# Shaping a minibinder against UreE

A tryptophan stood out on one helix of the binding site, offering a broad aromatic face beside a run of basic residues. It belonged to the target, the urease accessory protein UreE from Dactylosporangium.

Target sequence, possibly one domain of the protein: MLVEQIRGNLADGAWRPANTDVLRLDQWEAQKRRLRKLTDGGVDIALSLDRGTRLRDGDVLWADEGGDSIIVARLEFGEVMLVDLPRRDADGALRAAVELGHAIGDQHWPAVVKGGQVLVPVTLDREVMDSVMRSHAFTGISHRFVPGTDVIAYLAPQDADRLWGTR

Starting 65-residue minibinder: GKKKKTKKEKRRELIELLIEYNIRYIENYKNIHVDNDGEIDEMTDDEYAKLKRLEQKLERLLKEL

Predicted structure:
Amino acid sequence: MLVEQIRGNLADGAWRPANTDVLRLDQWEAQKRRLRKLTDGGVDIALSLDRGTRLRDGDVLWADEGGDSIIVARLEFGEVMLVDLPRRDADGALRAAVELGHAIGDQHWPAVVKGGQVLVPVTLDREVMDSVMRSHAFTGISHRFVPGTDVIAYLAPQDADRLWGTR
Amino acid sequence: GKKKKTKKEKRRELIELLIEYNIRYIENYKNIHVDNDGEIDEMTDDEYAKLKRLEQKLERLLKEL
């Protein structure tokens, strides 16, 4: 089955399928323009998307005439490193935040700043990220790892796009 | 007995870990541009620029050993 364009997204609220099949994609597969993979239901999907088109979680890849049966993309979000910044009124907070930003930038890690936290997606190995953070030992900064699904409900769409490379 | 690692030994271990991580990252990034049948998609200028930045970081890490 050839898929050359996205039909819509489940978040649009227009879809009421009786049957939903799923194409599961990891963070790397979701960035591909061309991919061939089986759905959970065994359908052989061949994606061939235009440049600049990125898959999002819940994107509808195929629907029958009545919209009763659909195939959707399901993106695995993996883990996110949550970095807690110092309180704004703490001594050295600005220096620590700038030093953290420089260290994240030096690693070329994508990041979003939200509510006193920096969020960094785990793409390969959280132990490497943990080692980098420990090596810097930023004063007043702590980090932890949580499932991406725990944070996605609190993110604006543009922030989710920055973390998982969807736009 | 057990010997406590020096600051220089800890730094070297981190650099070696980052080298391995960045090699894997570059391989995965290149693979975004290759389909399941092995056909190569051309990189855009922006995609190629990102690959060059990743390769430059790996070169810097190798020089720091």

All structures and effects described here came from computation, and none was measured experimentally. Each variant was made from the template, meaning the best design up to that point. Residues belong to the binder unless assigned to the target.

## The first helix and the connecting loop

The predicted consequence of L14→I, N28→E and V34→E was greatly weakened binding. L14 had rested against target S131 and V132, N28 against target W28, and V34 had made a backbone hydrogen bond to target K32. The variant could not be placed reliably, and no single replacement could be blamed.

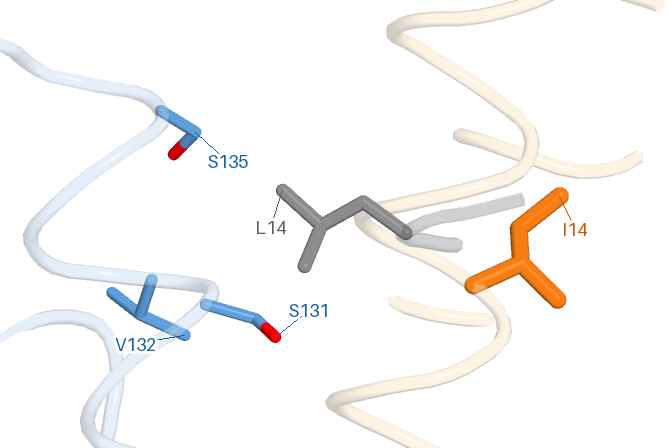
L14→I overlaid on the template pose, with the old side chain gray, the new one orange and target S131, V132 and S135 blue. Dashes in these pictures mark polar contacts in a single prediction; a bond that most other predictions lack is treated as absent in the text.

Next to the template, the variant with I32→Q, D35→Q, N36→Q and E47→D was predicted to bind far worse. I32 had covered target W28, Q31 and K32, N36 had bonded to the backbone of target R36, and E47 had paired with target R33. No dependable pose emerged, perhaps partly because polar glutamine suited the tryptophan less than isoleucine did.

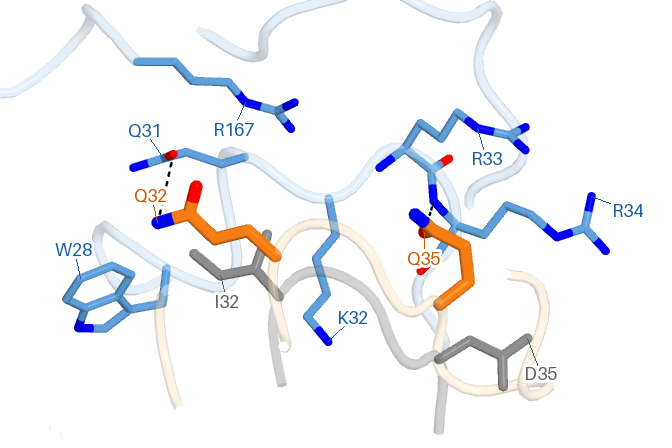
I32→Q and D35→Q near target W28, Q31, K32 and R34.

The computed effect of L17→I, Y25→A, I32→Q and N36→R was a large reduction in binding. Y25 had lain against target W28 and L124, which alanine would struggle to span, although the pose was too uncertain to confirm this.

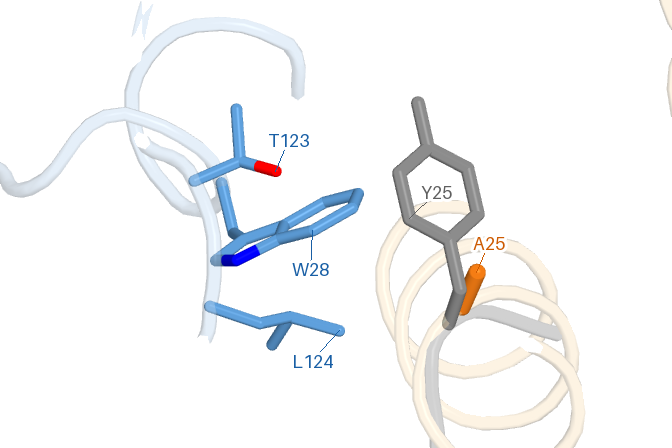
Y25→A overlaid near target W28, T123 and L124.

H33→F strengthened predicted binding and was carried into the template. Both rings only grazed target R33, so the contacts did not explain the gain.

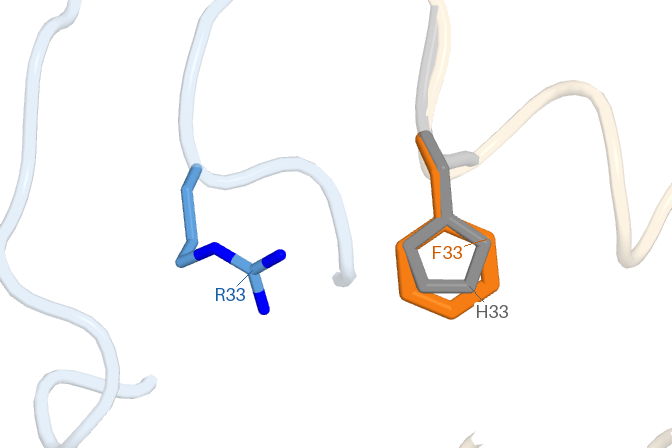
H33→F beside target R33.

## The faces of the two helices

With L14→Y, L17→M and R53→S, the binder was expected to bind far worse than the template. L14 had contacted target S131 and V132, whereas L17 and R53 were peripheral. Tyrosine may have been hard to accommodate here, but there was no trustworthy pose to inspect.

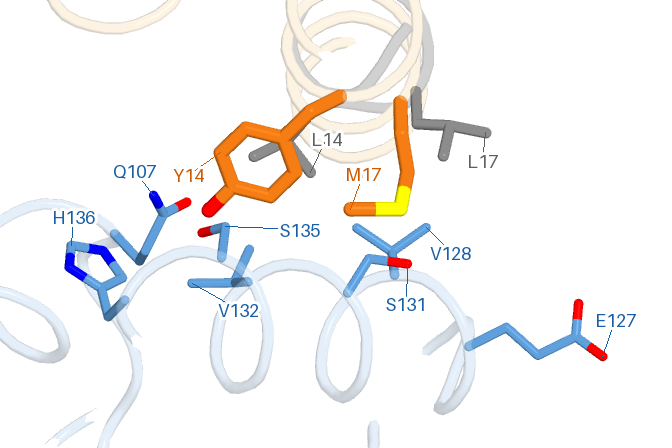
L14→Y and L17→M overlaid near target V128, S131, V132 and S135.

The effect of Y29→R, E47→M and R60→I was a steep drop in predicted binding. The binder sat differently, and none of the new side chains kept a steady hold on the target. Methionine could not reproduce the salt bridge from E47 to target R33, one possible contributor.

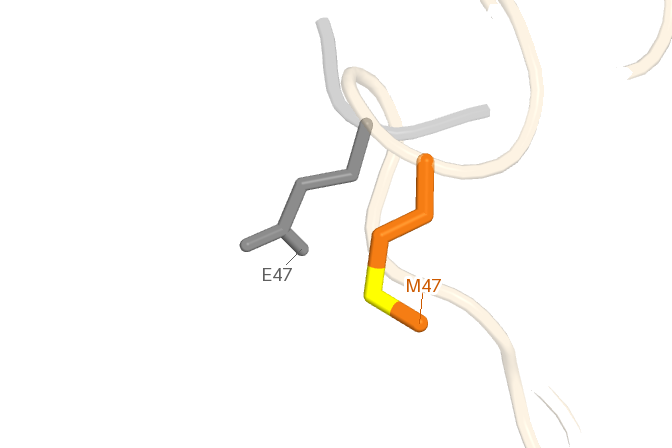
E47→M, with the old binder laid onto the new pose.

L17→M alone roughly preserved modelled binding and was not kept. Methionine settled against target V128, which leucine had only brushed, but the closer contact brought no clear benefit.

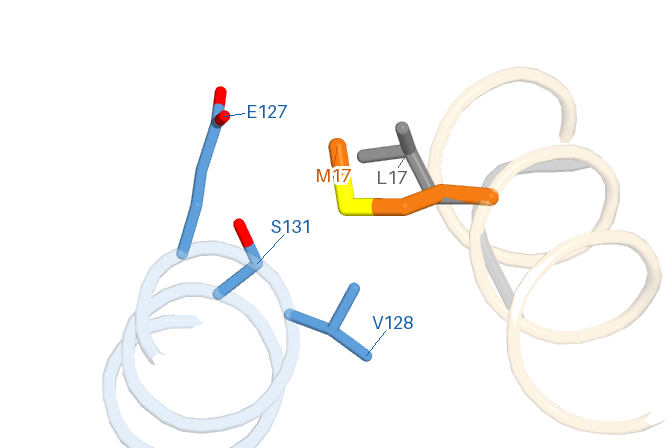
L17→M near target E127, V128 and S131.

Against the template, the N22→R variant was predicted to bind far worse. N22 had no lasting target contact and the variant had no reliable placement, leaving the loss unexplained.

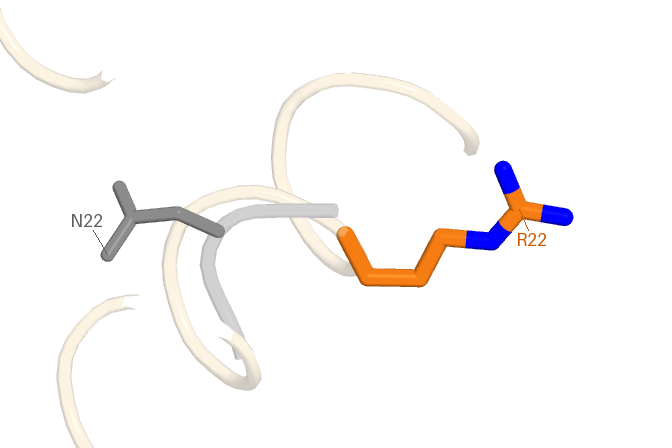
N22→R overlaid on the template pose.

## The loop and its flanking helices

R24→F, E42→L and R53→Y sharply reduced computed binding. R24 had formed a salt bridge with target D125, and E42 a backbone hydrogen bond to target R33. Exchanging three charges for bulky neutral groups may have suited these polar surroundings poorly, though the pose was unresolved.

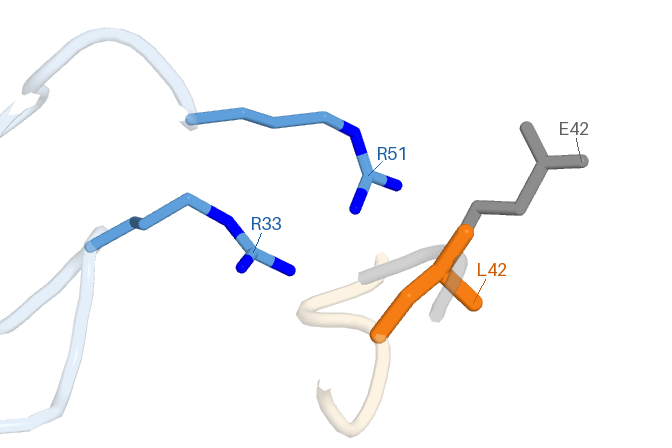
E42→L overlaid near target R33 and R51.

The modelled consequence of I32→W, F33→E and N36→Y was much weaker binding. No convincing pose remained. Large rings might have crowded target W28 and R36, and the variant also gave up the favorable F33.

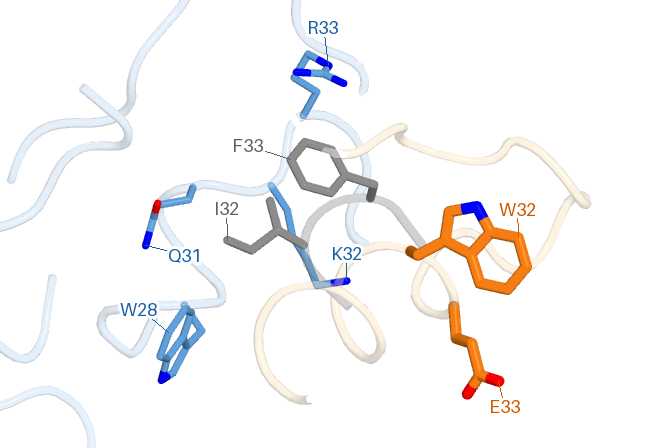
I32→W and F33→E overlaid near target W28, Q31, K32 and R33.

Compared with the template, the L14→H, E42→A and R60→Y variant was expected to bind far worse. Its placement was uncertain. Histidine may have matched target V132 less well than leucine, while alanine removed a negative charge near the target's arginines.

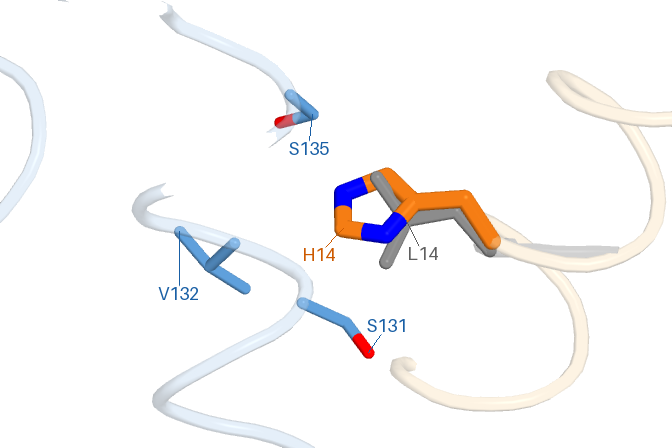
L14→H overlaid near target S131, V132 and S135.

The predicted effect of T44→D was about neutral, and T44 stayed. Contact with target R51 gave way to a salt bridge with target R167. Meanwhile D41 picked up target R33 as E42 and E47 lost their bonds to it, suggesting an even trade.

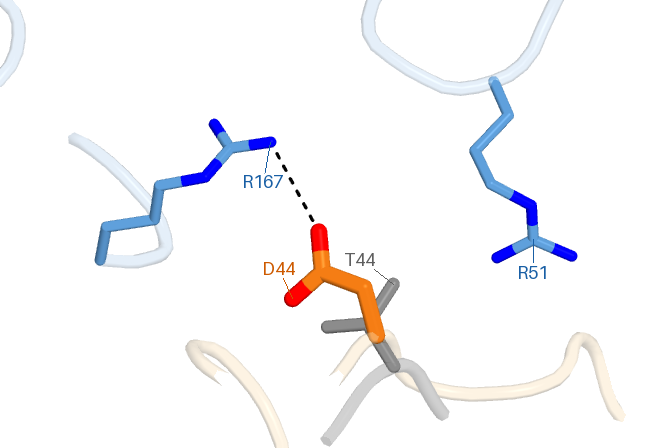
T44→D near target R51 and R167.

## Helix contacts across the site

Together, L14→Y, L17→M, N22→R and K50→M strengthened predicted binding, and all four entered the template. Y14 kept target S131 and V132 and extended to S135, while M17 lay against target V128 and S131. R22 hydrogen-bonded to the side chain and backbone of target Q107, and M50 just reached target H108.

Elsewhere, Y21 gained a hydrogen bond to target W109 and L54 met target H108, while L18, I32 and K57 lost packing against target V132, K32 and Q107, respectively. N22→R had fared badly alone, as had L14→Y and L17→M alongside R53→S, so the benefit seemed to depend on the combination.

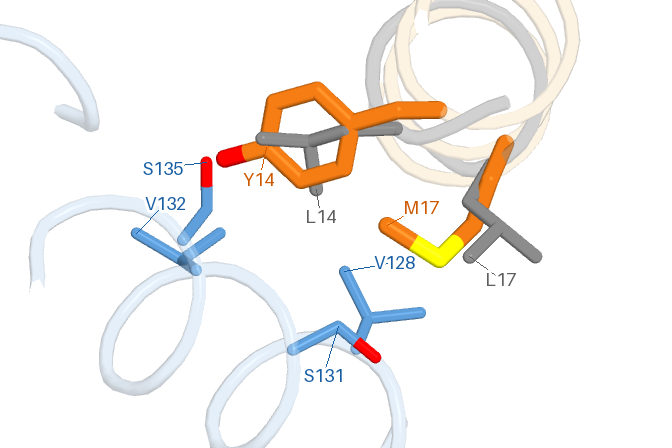
L14→Y and L17→M near target V128, S131, V132 and S135.

Next to this template, the R24→E, Y25→V, I32→A and E42→D variant was predicted to bind far worse. R24 and E42 had formed salt bridges with target D125 and R51, and both Y25 and I32 had touched target W28. Shrinking that pair plausibly uncovered the tryptophan, but no firm pose was available.

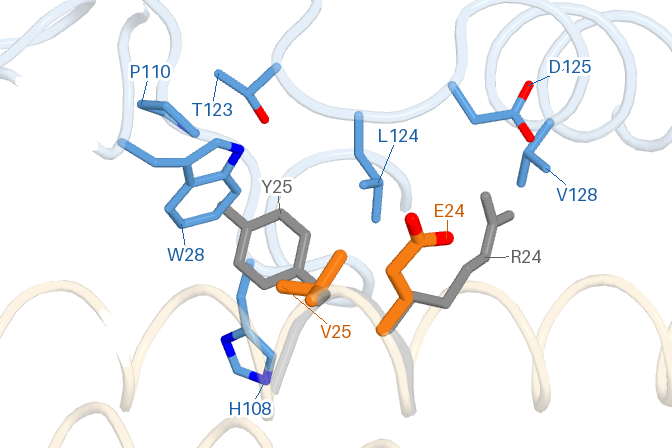
Y25→V and R24→E overlaid near target W28, H108, L124 and D125.

The computed effect of R24→F, I32→T, D35→E and D41→N was a large reduction in binding. The pose was again doubtful. Neutral residues could not maintain the salt bridges from R24 to target D125 or from D41 to target R34, and threonine offered target W28 less nonpolar surface. Any of these might have mattered.

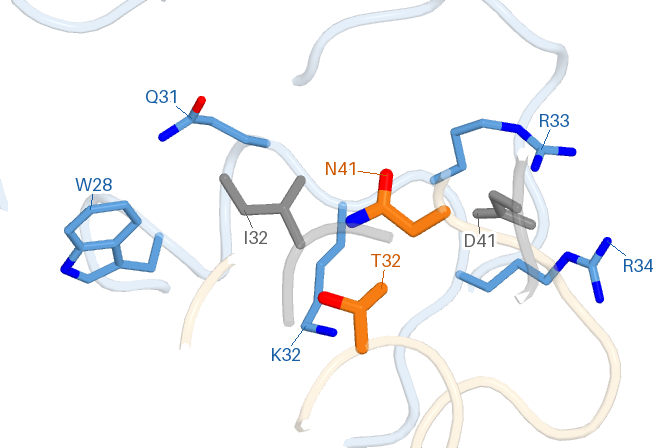
I32→T and D41→N overlaid near target W28, Q31, R33 and R34.

Y14→L, L18→F and R60→S greatly weakened modelled binding. Y14 had reached target S135, L18 had skimmed target V128 and V132, and R60 had paired with target D106. Lost reach, crowding or lost charge could each have contributed, and the variant gave no credible pose to separate them.

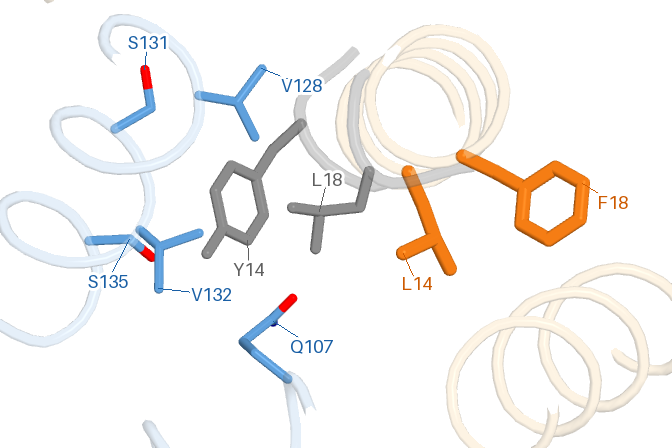
Y14→L and L18→F overlaid near target V128, S131, V132 and S135.

## Around the target's tryptophan and histidine

With I32→V, N36→S and E42→I, the design was expected to bind far worse than the template. Valine still contacted target W28 and Q31, but S36 lost the hydrogen bond to target R36, and I42 lost both bonds to target R51. The binder shifted and L54 left target H108, suggesting that the loop's polar contacts had helped position it.

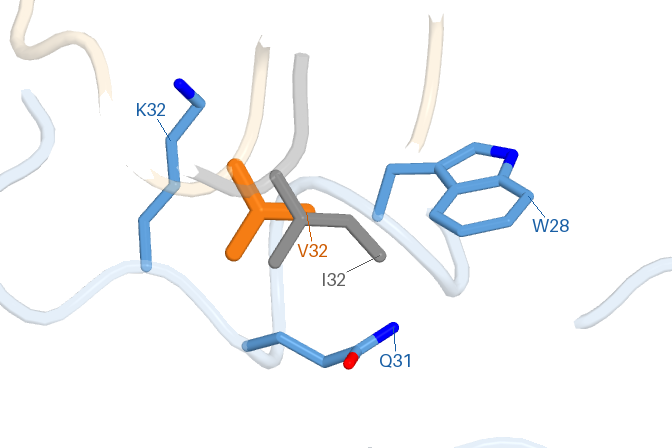
I32→V near target W28, Q31 and K32.

The predicted effect of R24→E, N28→K and R53→S was an improvement, and this variant became the template. E24 stayed against target L124 but gave up the salt bridge to target D125, with which Y21 also lost contact. K28 spanned target W28 and L124, where asparagine had met only the tryptophan, and S53 exchanged packing for a hydrogen bond to target H108.

R22 also closed on target Q107 and bonded to target H108, whose backbone gained a bond from Y25. This network may have outweighed the lost salt bridge, although no replacement was tested alone.

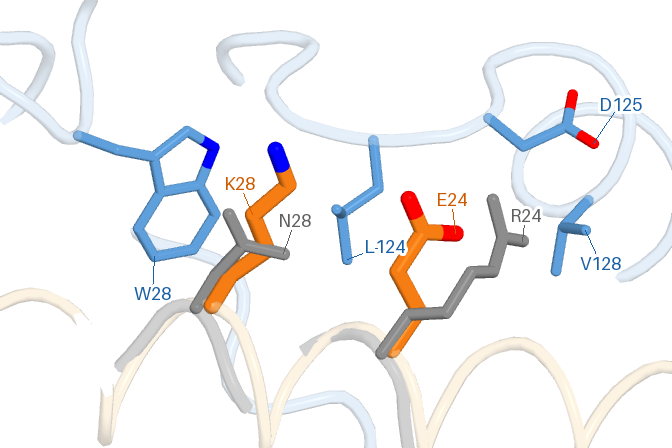
N28→K and R24→E near target W28, L124, D125 and V128.

The computed consequence of R22→T, V34→L and L54→M was weakened binding. L34 retained the backbone bond to target K32, and M54 stayed on target H108. The short T22 lost all of arginine's bonds to target Q107 and H108, the likeliest cause, although N36 also lost packing against target R36.

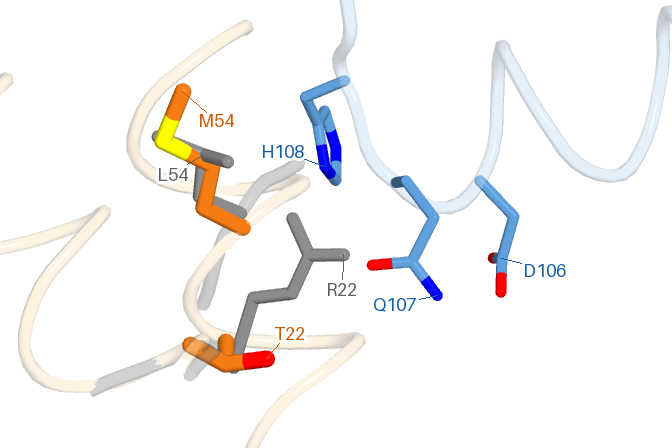
R22→T and L54→M near target D106, Q107 and H108.

## The whole interface

The best design carried L14→Y, L17→M, N22→R, R24→E, N28→K, H33→F, K50→M and R53→S. It had a confidently modelled interface and was predicted to bind far better than the start.

Final sequence: GKKKKTKKEKRREYIEMLIEYRIEYIEKYKNIFVDNDGEIDEMTDDEYAMLKSLEQKLERLLKEL

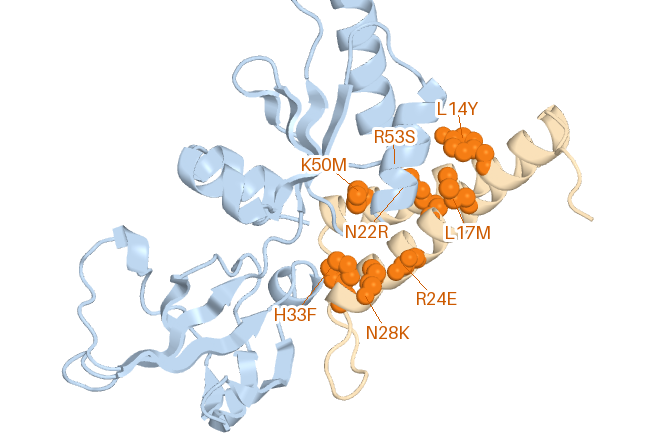
The final complex, with the target pale blue, the binder pale orange and side chains that differ from the start as orange spheres.

The predictions favored a first helix presenting large aromatic or nonpolar side chains: Y14, M17 and Y21 along target L124 to S135, and Y25 and I32 around target W28, joined by the long K28. Phenylalanine was preferred to histidine at 33 despite little direct contact. Around target D106 to H108, the favored arrangement combined hydrogen bonds from R22, Y25 and S53, packing from M50 and L54, and positive charges at 57 and 60. The target's basic stretch was met by backbone bonds from N31 and V34, a hydrogen bond from N36, and acidic residues at 35, 39 and 41.

The predictions disfavored combinations that shrank Y25, replaced I32 or N36, stripped acidic residues from the loop, or shortened R22 once it was engaged. Most of this evidence came from grouped replacements. Y14, R22, E24 and S53 each appeared in both better and much worse variants, so they were favored only in suitable company.